Q: A tryptophan sits among the strands of this site, the only one in the target sequence. The target is a DUF2004 domain-containing protein from Bacteroidota, possibly just one domain of it, and the binder is a 64-residue minibinder.

Target: MIPYLIPFERVGEFILNDSIENYIHLFLFTIEDHSNQEAPSVNYSIDQPEMTLFVNNKIIESIACYEELLYKGKNLIGMTIADFINHIGENYYGEIDELNFEDDNIPQFVYQFESVDLQVWVKGDQGKIVTIIVSSY

Starting binder: MLTDKEKALKVYSLLQQAGKAAHTAKQYINIMGLTNPGDKLKILVKFAERIPEFSDELKEILEA

Structure prediction before any mutation:
Amino acid sequence: MIPYLIPFERVGEFILNDSIENYIHLFLFTIEDHSNQEAPSVNYSIDQPEMTLFVNNKIIESIACYEELLYKGKNLIGMTIADFINHIGENYYGEIDELNFEDDNIPQFVYQFESVDLQVWVKGDQGKIVTIIVSSY
Amino acid sequence: MLTDKEKALKVYSLLQQAGKAAHTAKQYINIMGLTNPGDKLKILVKFAERIPEFSDELKEILEA
């Protein structure tokens, strides 16, 4: 699928706040069921492009993009945060959180772009975007 | 002096901010693939520490 972004609405064919049941027959998902956990989610993943739908009560709450997310003719994944700000025409809000993954000695920094509801994860000394989470909260 | 309508609007806004914080914490847990309760707790505490600021703001609004 082609993962084009319409902020607050969708990534490609996947519509935010829609029922996951509308998509189960269209895609071969790998499913991780964490519905019994203290932050419940059922995670539906595809490989081409690599994406994960975070689902709660059958509703798609957010979509993580790891390889490709297209906006105004460019892939947002792999941009620096400065190029991202210039391209999307919006700024982040609030504190930049530093998070460390187990088995990875390179921290990631998380930027919240509230005006477009994008959560942007940046890694490495070049500050490149590695993950964007799309929501309509 | 704030009216009851103004106080209600401010308190509703604070509740929305708390909901957003919980949503954001869940996104971190999900993206990091955290399954250990201790690791999840660290993320939840990060956002819970922001709640005392909301409590102070709530008190100021109600007392205004």

How do they meet?

A: The binder's second helix lies across the target's strands, over that tryptophan, Trp121, while its third helix brings charged side chains near acidic target residues. All structures and outcomes here are computed predictions about the interface, not measurements. Each candidate carries substitutions in the binder and is compared with the incumbent, the best design so far.

Q: What does Q27F+M32L do in the second helix?

A: It is predicted to bind much worse, with no reliable placement on the target. Binder Gln27 hydrogen-bonds to target Gln119 and Ser135, which phenylalanine's ring cannot do. Binder Met32 rests against target Leu99, Phe101 and Trp121, where branched leucine may fit differently. Either change could be responsible.

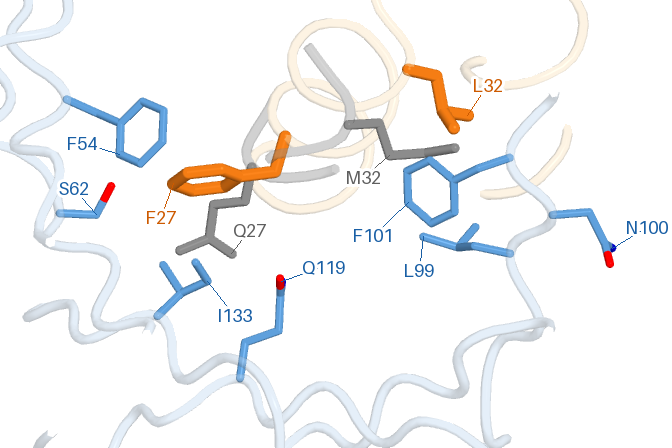
Q27F+M32L near target Gln119, Leu99 and Phe101, with old side chains gray, new ones orange and target residues blue. These views use one predicted model apiece and draw its polar contacts as dashes; the text goes by what most predictions agree on, which may be fewer bonds.

Q: And H23L+K46H?

A: Predicted binding is far weaker. Binder His23 lies against target Tyr137, and binder Lys46 forms a salt bridge with target Asp97. The pair trades away a ring and a dependable positive charge, but the pose is too uncertain to show new contacts.

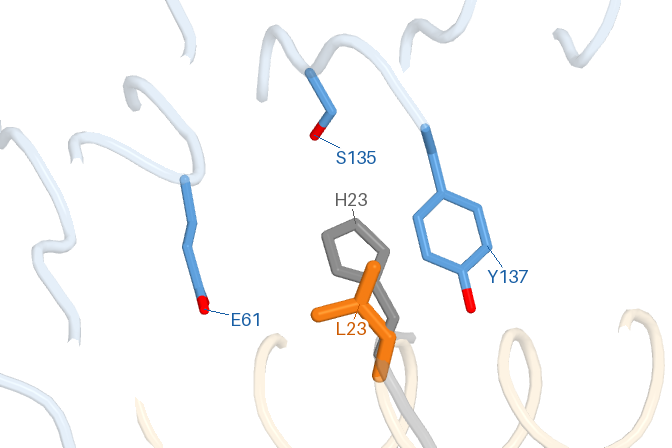
H23L beside target Glu61, Ser135 and Tyr137.

Q: How does I31V+M32R fare?

A: It is expected to hurt. Binder Val31 keeps isoleucine's contacts with target Phe54, Trp121 and Ile133. Binder Arg32 gains a salt bridge to target Asp103 but leaves target Leu99, and binder Arg50 loses its bridge to target Asp97. A charge may suit this greasy patch poorly.

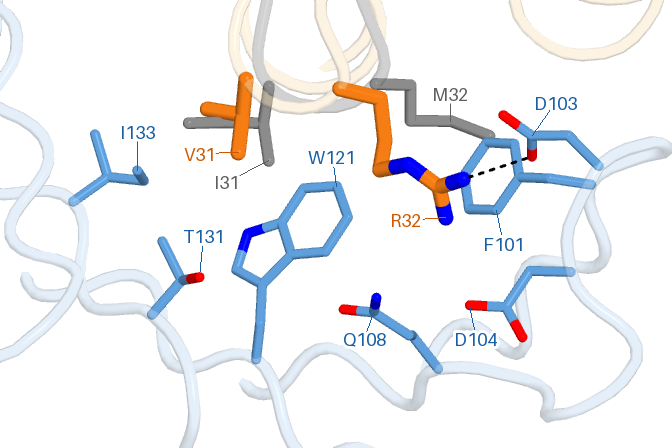
I31V+M32R with target Phe101, Asp103, Trp121 and Ile133.

Q: What about H23Y+K40D?

A: This candidate is predicted to bind far worse and finds no convincing pose. Binder Lys40 hydrogen-bonds to target Gln37 and pairs with target Glu38, so aspartate could turn attraction into repulsion. Tyrosine's effect at binder position 23 cannot be separated from that.

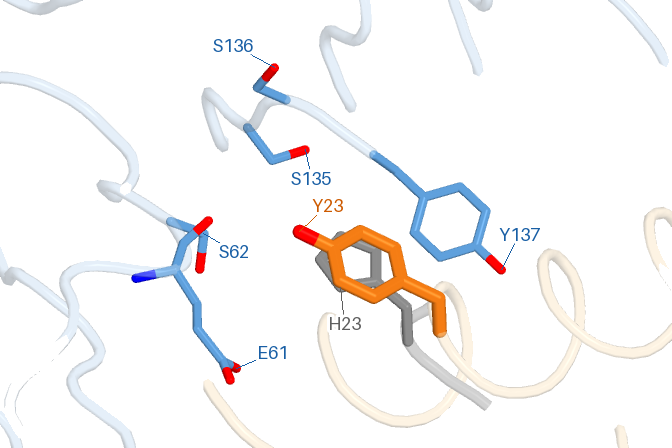
H23Y near target Glu61, Ser135 and Tyr137.

Q: What happens with G19F+K26M, both in the second helix?

A: Predicted binding is weaker. Binder Phe19 touches target Tyr137, but the backbone hydrogen bonds from binder positions 19 and 20 to that tyrosine disappear. Binder Met26 keeps lysine's contact with target Ala39, without its hydrogen bond to the target's Pro40 backbone or salt bridge to Glu61. New bonds from binder Asn30 to target Ser41 and Asn43 apparently do not compensate.

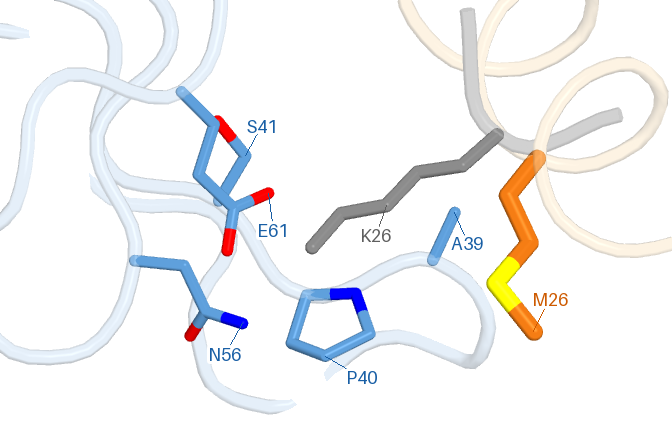
K26M with target Ala39, Pro40 and Glu61.

Q: And K20M+M32Y?

A: The pair is expected to hurt. Binder Met20 still touches target Tyr137 but loses lysine's backbone bond to it and the salt bridge to target Asp117. Binder Tyr32 keeps methionine's neighbors and adds a hydrogen bond to the target's Asn100 backbone, while the bridge from binder Arg50 to target Asp97 goes. The lost charge pairs may outweigh the gain.

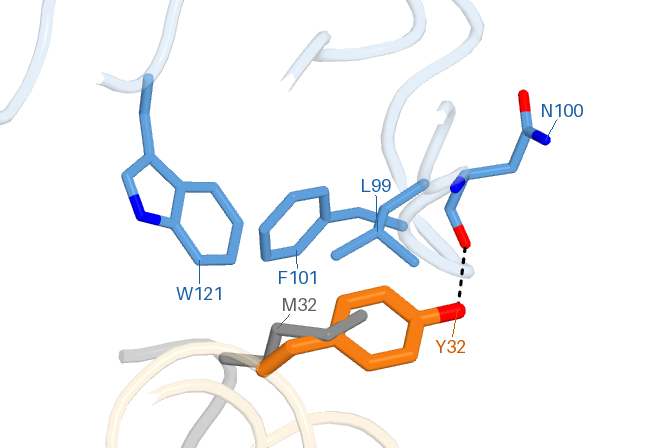
M32Y among target Leu99, Asn100, Phe101 and Trp121.

Q: What comes of M32V+F47Q?

A: It is predicted to bind much worse, with no trustworthy pose. Valine may be too short to span target Leu99, Phe101 and Trp121 as binder Met32 does. Binder Phe47, in the third helix, only grazes target Asp97, so any effect there might come through the binder's own fold.

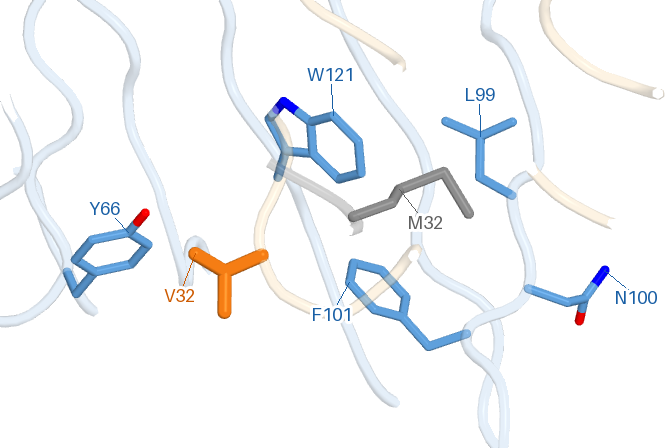
M32V laid onto the earlier design's pose, near target Leu99, Phe101 and Trp121.

Q: How about G19P+M32F?

A: Predicted binding is far weaker. Binder Pro19 merely brushes target Tyr137, without glycine's backbone bond. Binder Phe32 meets the same residues as methionine, and the binder's first helix gains contacts with target Glu38 and Ala39. These contacts do not readily explain so large a drop.

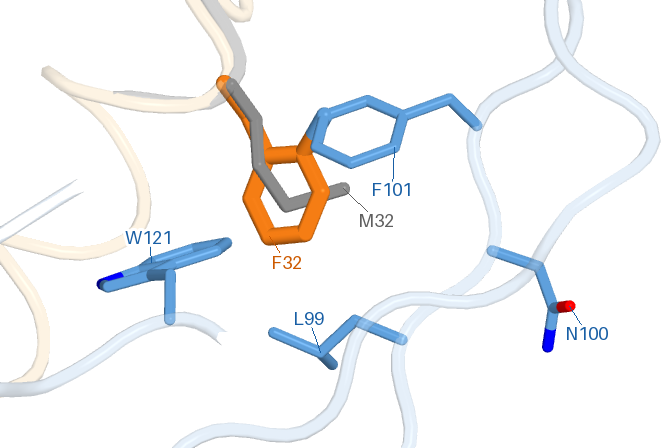
M32F against target Leu99, Phe101 and Trp121.

Q: What does Q27E+K46P do?

A: It is expected to hurt badly, and the binder cannot be placed with confidence. Glutamate lacks the amide donor that binder Gln27 can offer target Gln119 and Ser135, and adds negative charge to an acidic site. Proline removes binder Lys46's bridge to target Asp97 and may distort the third helix.

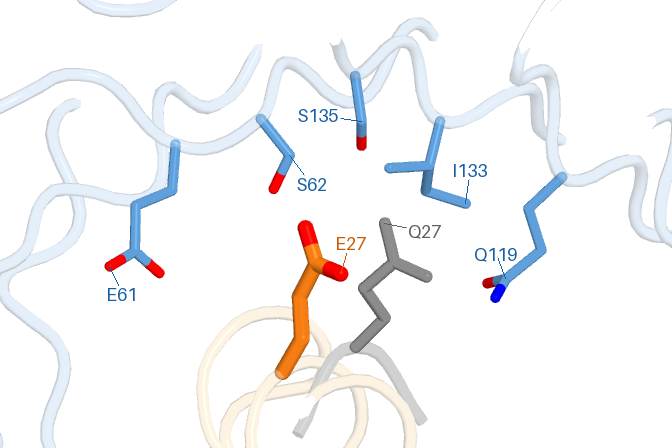
Q27E laid onto the earlier design's pose, near target Glu61, Gln119 and Ser135.

Q: And K26S+P37D?

A: This one is predicted to bind worse. Binder Ser26 still touches target Ala39 but loses lysine's bonds to target Pro40 and Glu61, probably for lack of reach and charge. Binder Pro37 only skims target Glu38, and aspartate there holds no lasting contact. Binder Gln27 also loses its bond to target Ser135.

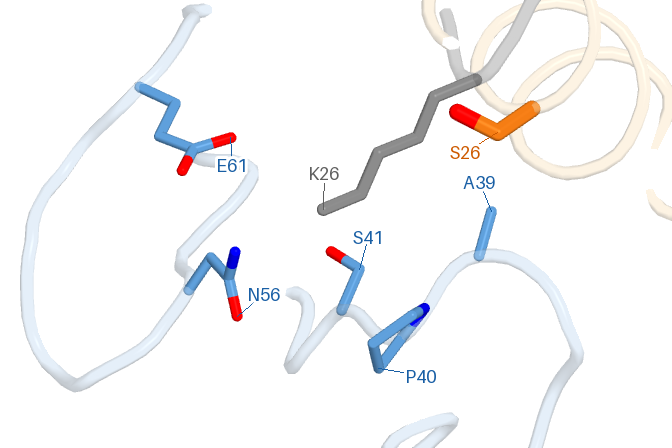
K26S near target Ala39, Pro40 and Glu61.

Q: What about H23F+I31Q?

A: It is predicted to bind better and becomes the incumbent. Binder Phe23 extends histidine's contact with target Tyr137 to target Glu61 and Ser135. Binder Gln31 gives up target Phe54, stays against Trp121 and Ile133, and hydrogen-bonds to target Tyr66, suggesting that this largely hydrophobic spot welcomes a polar tip. Binder Gln27 gains a bond to target Ser62, though binder Arg50 loses its bridge to target Asp97. Both substitutions carry forward, and neither can be credited alone.

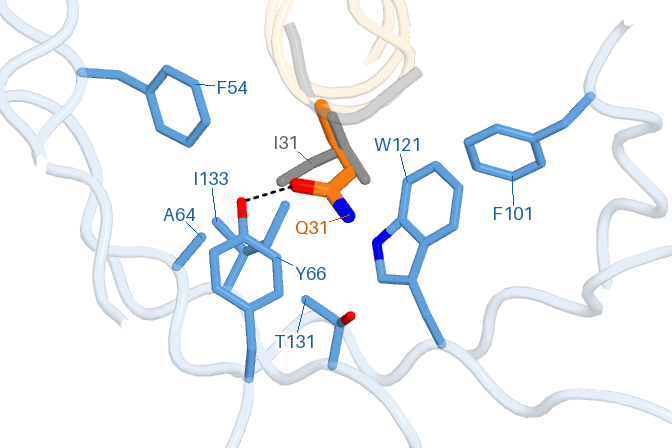
I31Q among target Phe54, Tyr66, Trp121 and Ile133.

Q: On that incumbent, what does K20L+N30T do?

A: Predicted binding is much weaker. Binder Leu20 keeps its links to target Tyr137 and touches target Glu114, but cannot form lysine's bridge to target Asp117. Binder Thr30 meets target Phe54 as asparagine does, while binder Gln27 loses its bond to target Ser62. The missing charge may account for part of the drop.

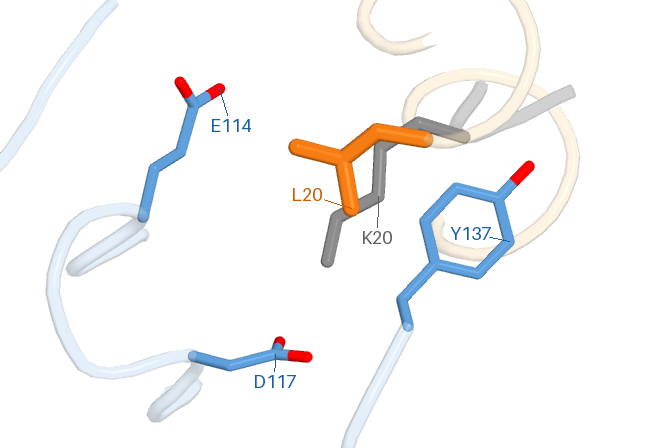
K20L beside target Glu114, Asp117 and Tyr137.

Q: And T24L+Q31V?

A: It is expected to hurt. Binder Leu24, like threonine, scarcely reaches target Gln112 and Gln119. Binder Val31 stays against target Trp121 and Ile133 but loses glutamine's contact and hydrogen bond with target Tyr66, a plausible cost. Binder Lys20 switches from target Asp117 to Glu114, and binder Gln27 lets go of target Ser62.

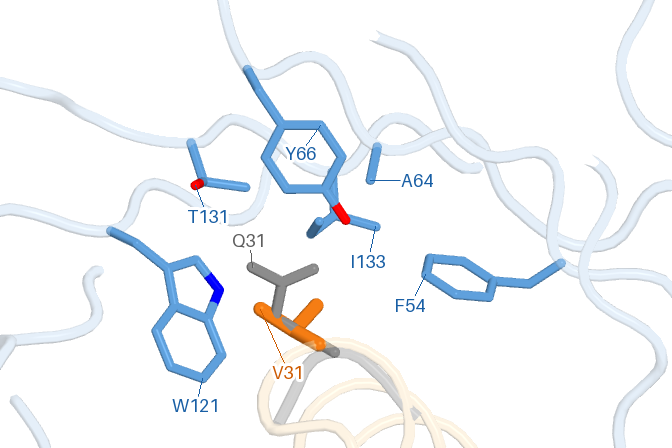
Q31V with target Tyr66, Trp121 and Ile133.

Q: How does F23A+K26D fare?

A: The candidate is predicted to bind far worse, with no dependable pose. Alanine removes the binder ring that covers target Glu61, Ser135 and Tyr137. Aspartate at binder position 26 puts a negative charge where lysine pairs with target Glu61. Both could weaken the same part of the site.

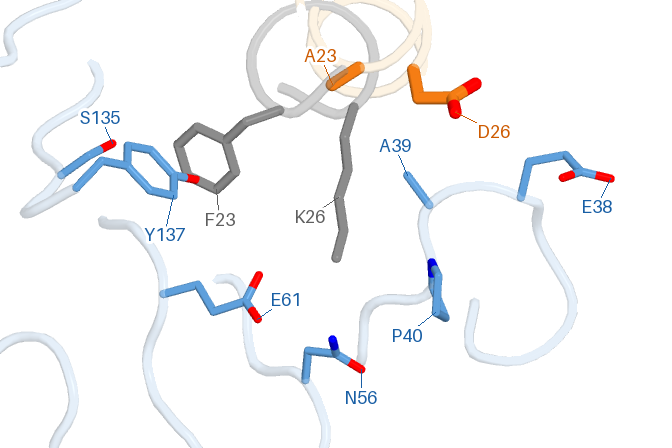
F23A+K26D near target Pro40, Glu61, Ser135 and Tyr137.

Q: What happens with Y28F+F47L?

A: Predicted binding is far weaker, and the pose is unresolved. Binder Tyr28 nestles among target Leu99, Val110, Gln119 and Trp121 and hydrogen-bonds to target Asp97 and Gln112. Phenylalanine lacks the hydroxyl for such bonds, a likely cause. However, binder Phe47, barely in contact with the target, also changes and might matter to the fold.

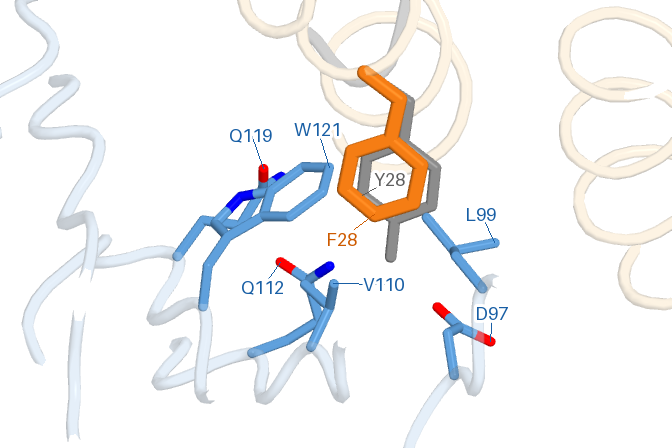
Y28F among target Asp97, Leu99, Gln112 and Trp121.

Q: And G19M+M32I?

A: They are expected to hurt considerably. Binder Met19 retains the backbone bond to target Tyr137, but binder Lys20 loses its own. Binder Ile32 touches target Phe101 and Trp121 without reaching Leu99. Methionine's flexible, unbranched chain may fit this patch better, though that effect is not isolated.

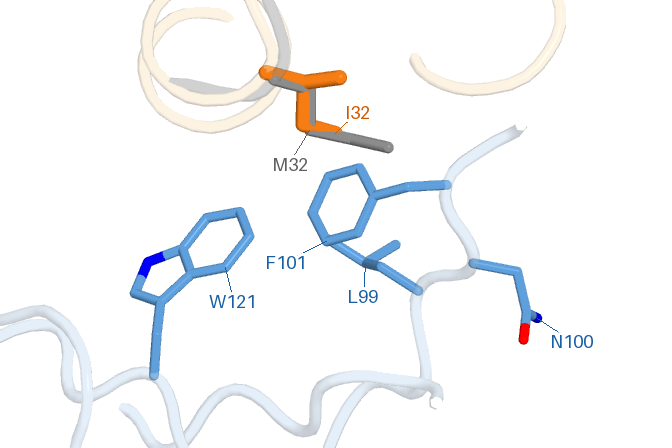
M32I near target Leu99, Phe101 and Trp121.

Q: What about K20W+N30S?

A: It is predicted to bind much worse. Binder Trp20 spreads over target Gln112, Glu114 and Tyr137 but forfeits the bridge to target Asp117. Binder Ser30 only brushes target Phe54, where asparagine sits snugly, and binder Gln27 loses its bond to target Ser135. Extra bulk seems a poor exchange for these contacts.

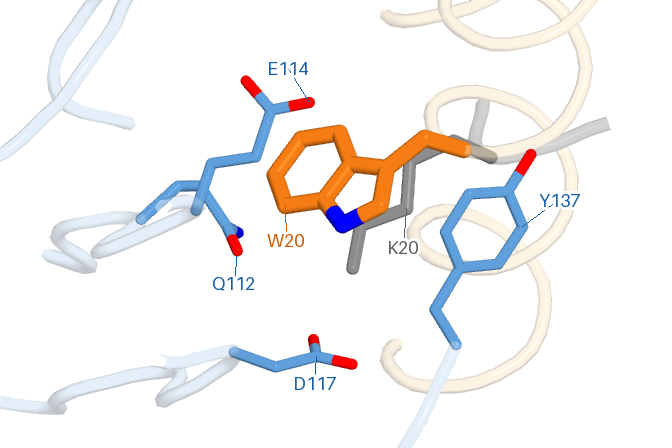
K20W with target Gln112, Glu114, Asp117 and Tyr137.

Q: What does G19P+T24I do?

A: Predicted binding is stronger, so both substitutions pass into a new incumbent. Binder Ile24 settles against target Gln112, which threonine hardly touches, and binder Pro19 keeps the backbone bond to target Tyr137. In the binder's first helix, Ala8 and Leu9 meet target Glu38, and Tyr12 meets target Ala39. Losses include binder Lys20's bridge to target Asp117 and binder Ile29's contact with target Ala39.

The same first-helix contacts appear with G19P+M32F, so proline may encourage them, but that candidate's much weaker predicted binding shows they do not guarantee a gain.

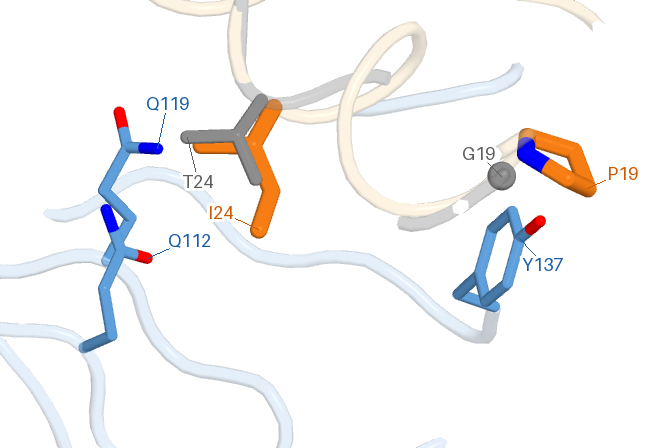
G19P+T24I near target Gln112, Gln119 and Tyr137.

Q: And F23L+I29N?

A: This candidate is predicted to bind worse. Binder Leu23 keeps target Glu61 and Tyr137 but misses Ser135, perhaps because it is less broad than the ring. Binder Asn29 makes no persistent contact where isoleucine grazes target Ala39, and binder Lys40 loses a hydrogen bond to the target's Glu38 backbone.

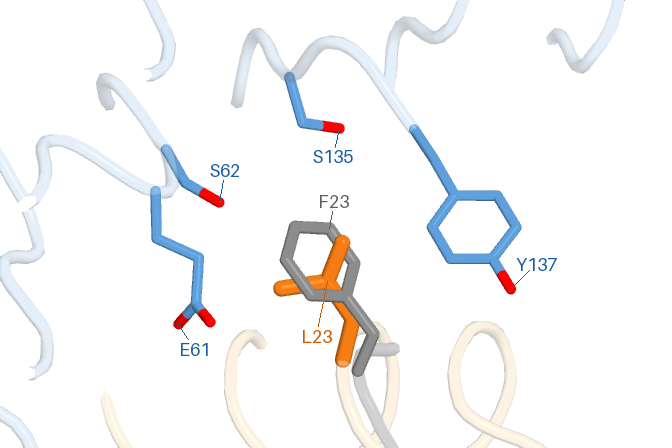
F23L beside target Glu61, Ser135 and Tyr137.

Q: Which design is best overall?

A: The incumbent carrying G19P+H23F+T24I+I31Q. It is predicted to bind far better than the start, and its modelled interface is confident.

Final binder: MLTDKEKALKVYSLLQQAPKAAFIAKQYINQMGLTNPGDKLKILVKFAERIPEFSDELKEILEA

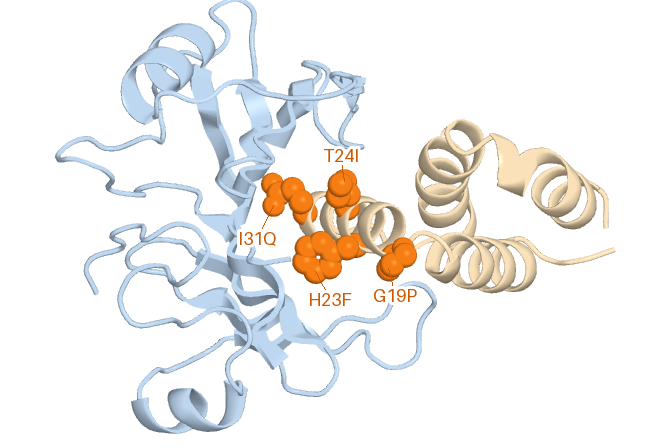
The whole final complex, with the target pale blue, the binder pale orange and side chains that differ from the start as orange spheres.

Q: What does this target want from a binder?

A: The predictions favor a helix that combines hydrophobic contact with well-placed polar groups, although paired substitutions leave each position's share uncertain. Around target Trp121, they favor binder Tyr28 with its hydroxyl toward target Asp97 and Gln112, flexible Met32 against target Leu99 and Phe101, and Gln31 bonding to target Tyr66 and Thr131. Binder Gln27 supplies an amide for target Ser62, Gln119 and Ser135, and binder Asn30 sits by target Phe54.

Near target Tyr137, they favor phenylalanine at binder position 23 and backbone bonds from binder Pro19 and Lys20, with binder Ile24 against target Gln112. The acidic rim suits positive side chains: binder Lys20 for target Glu114, Lys26 for target Glu61, Lys40 for target Glu38, and Lys46 and Arg50 for target Asp97.

They argue against making those lysines neutral or acidic, replacing binder Met32, shrinking Phe23, or stripping the hydrogen-bonding groups from binder Gln27, Tyr28 and Gln31.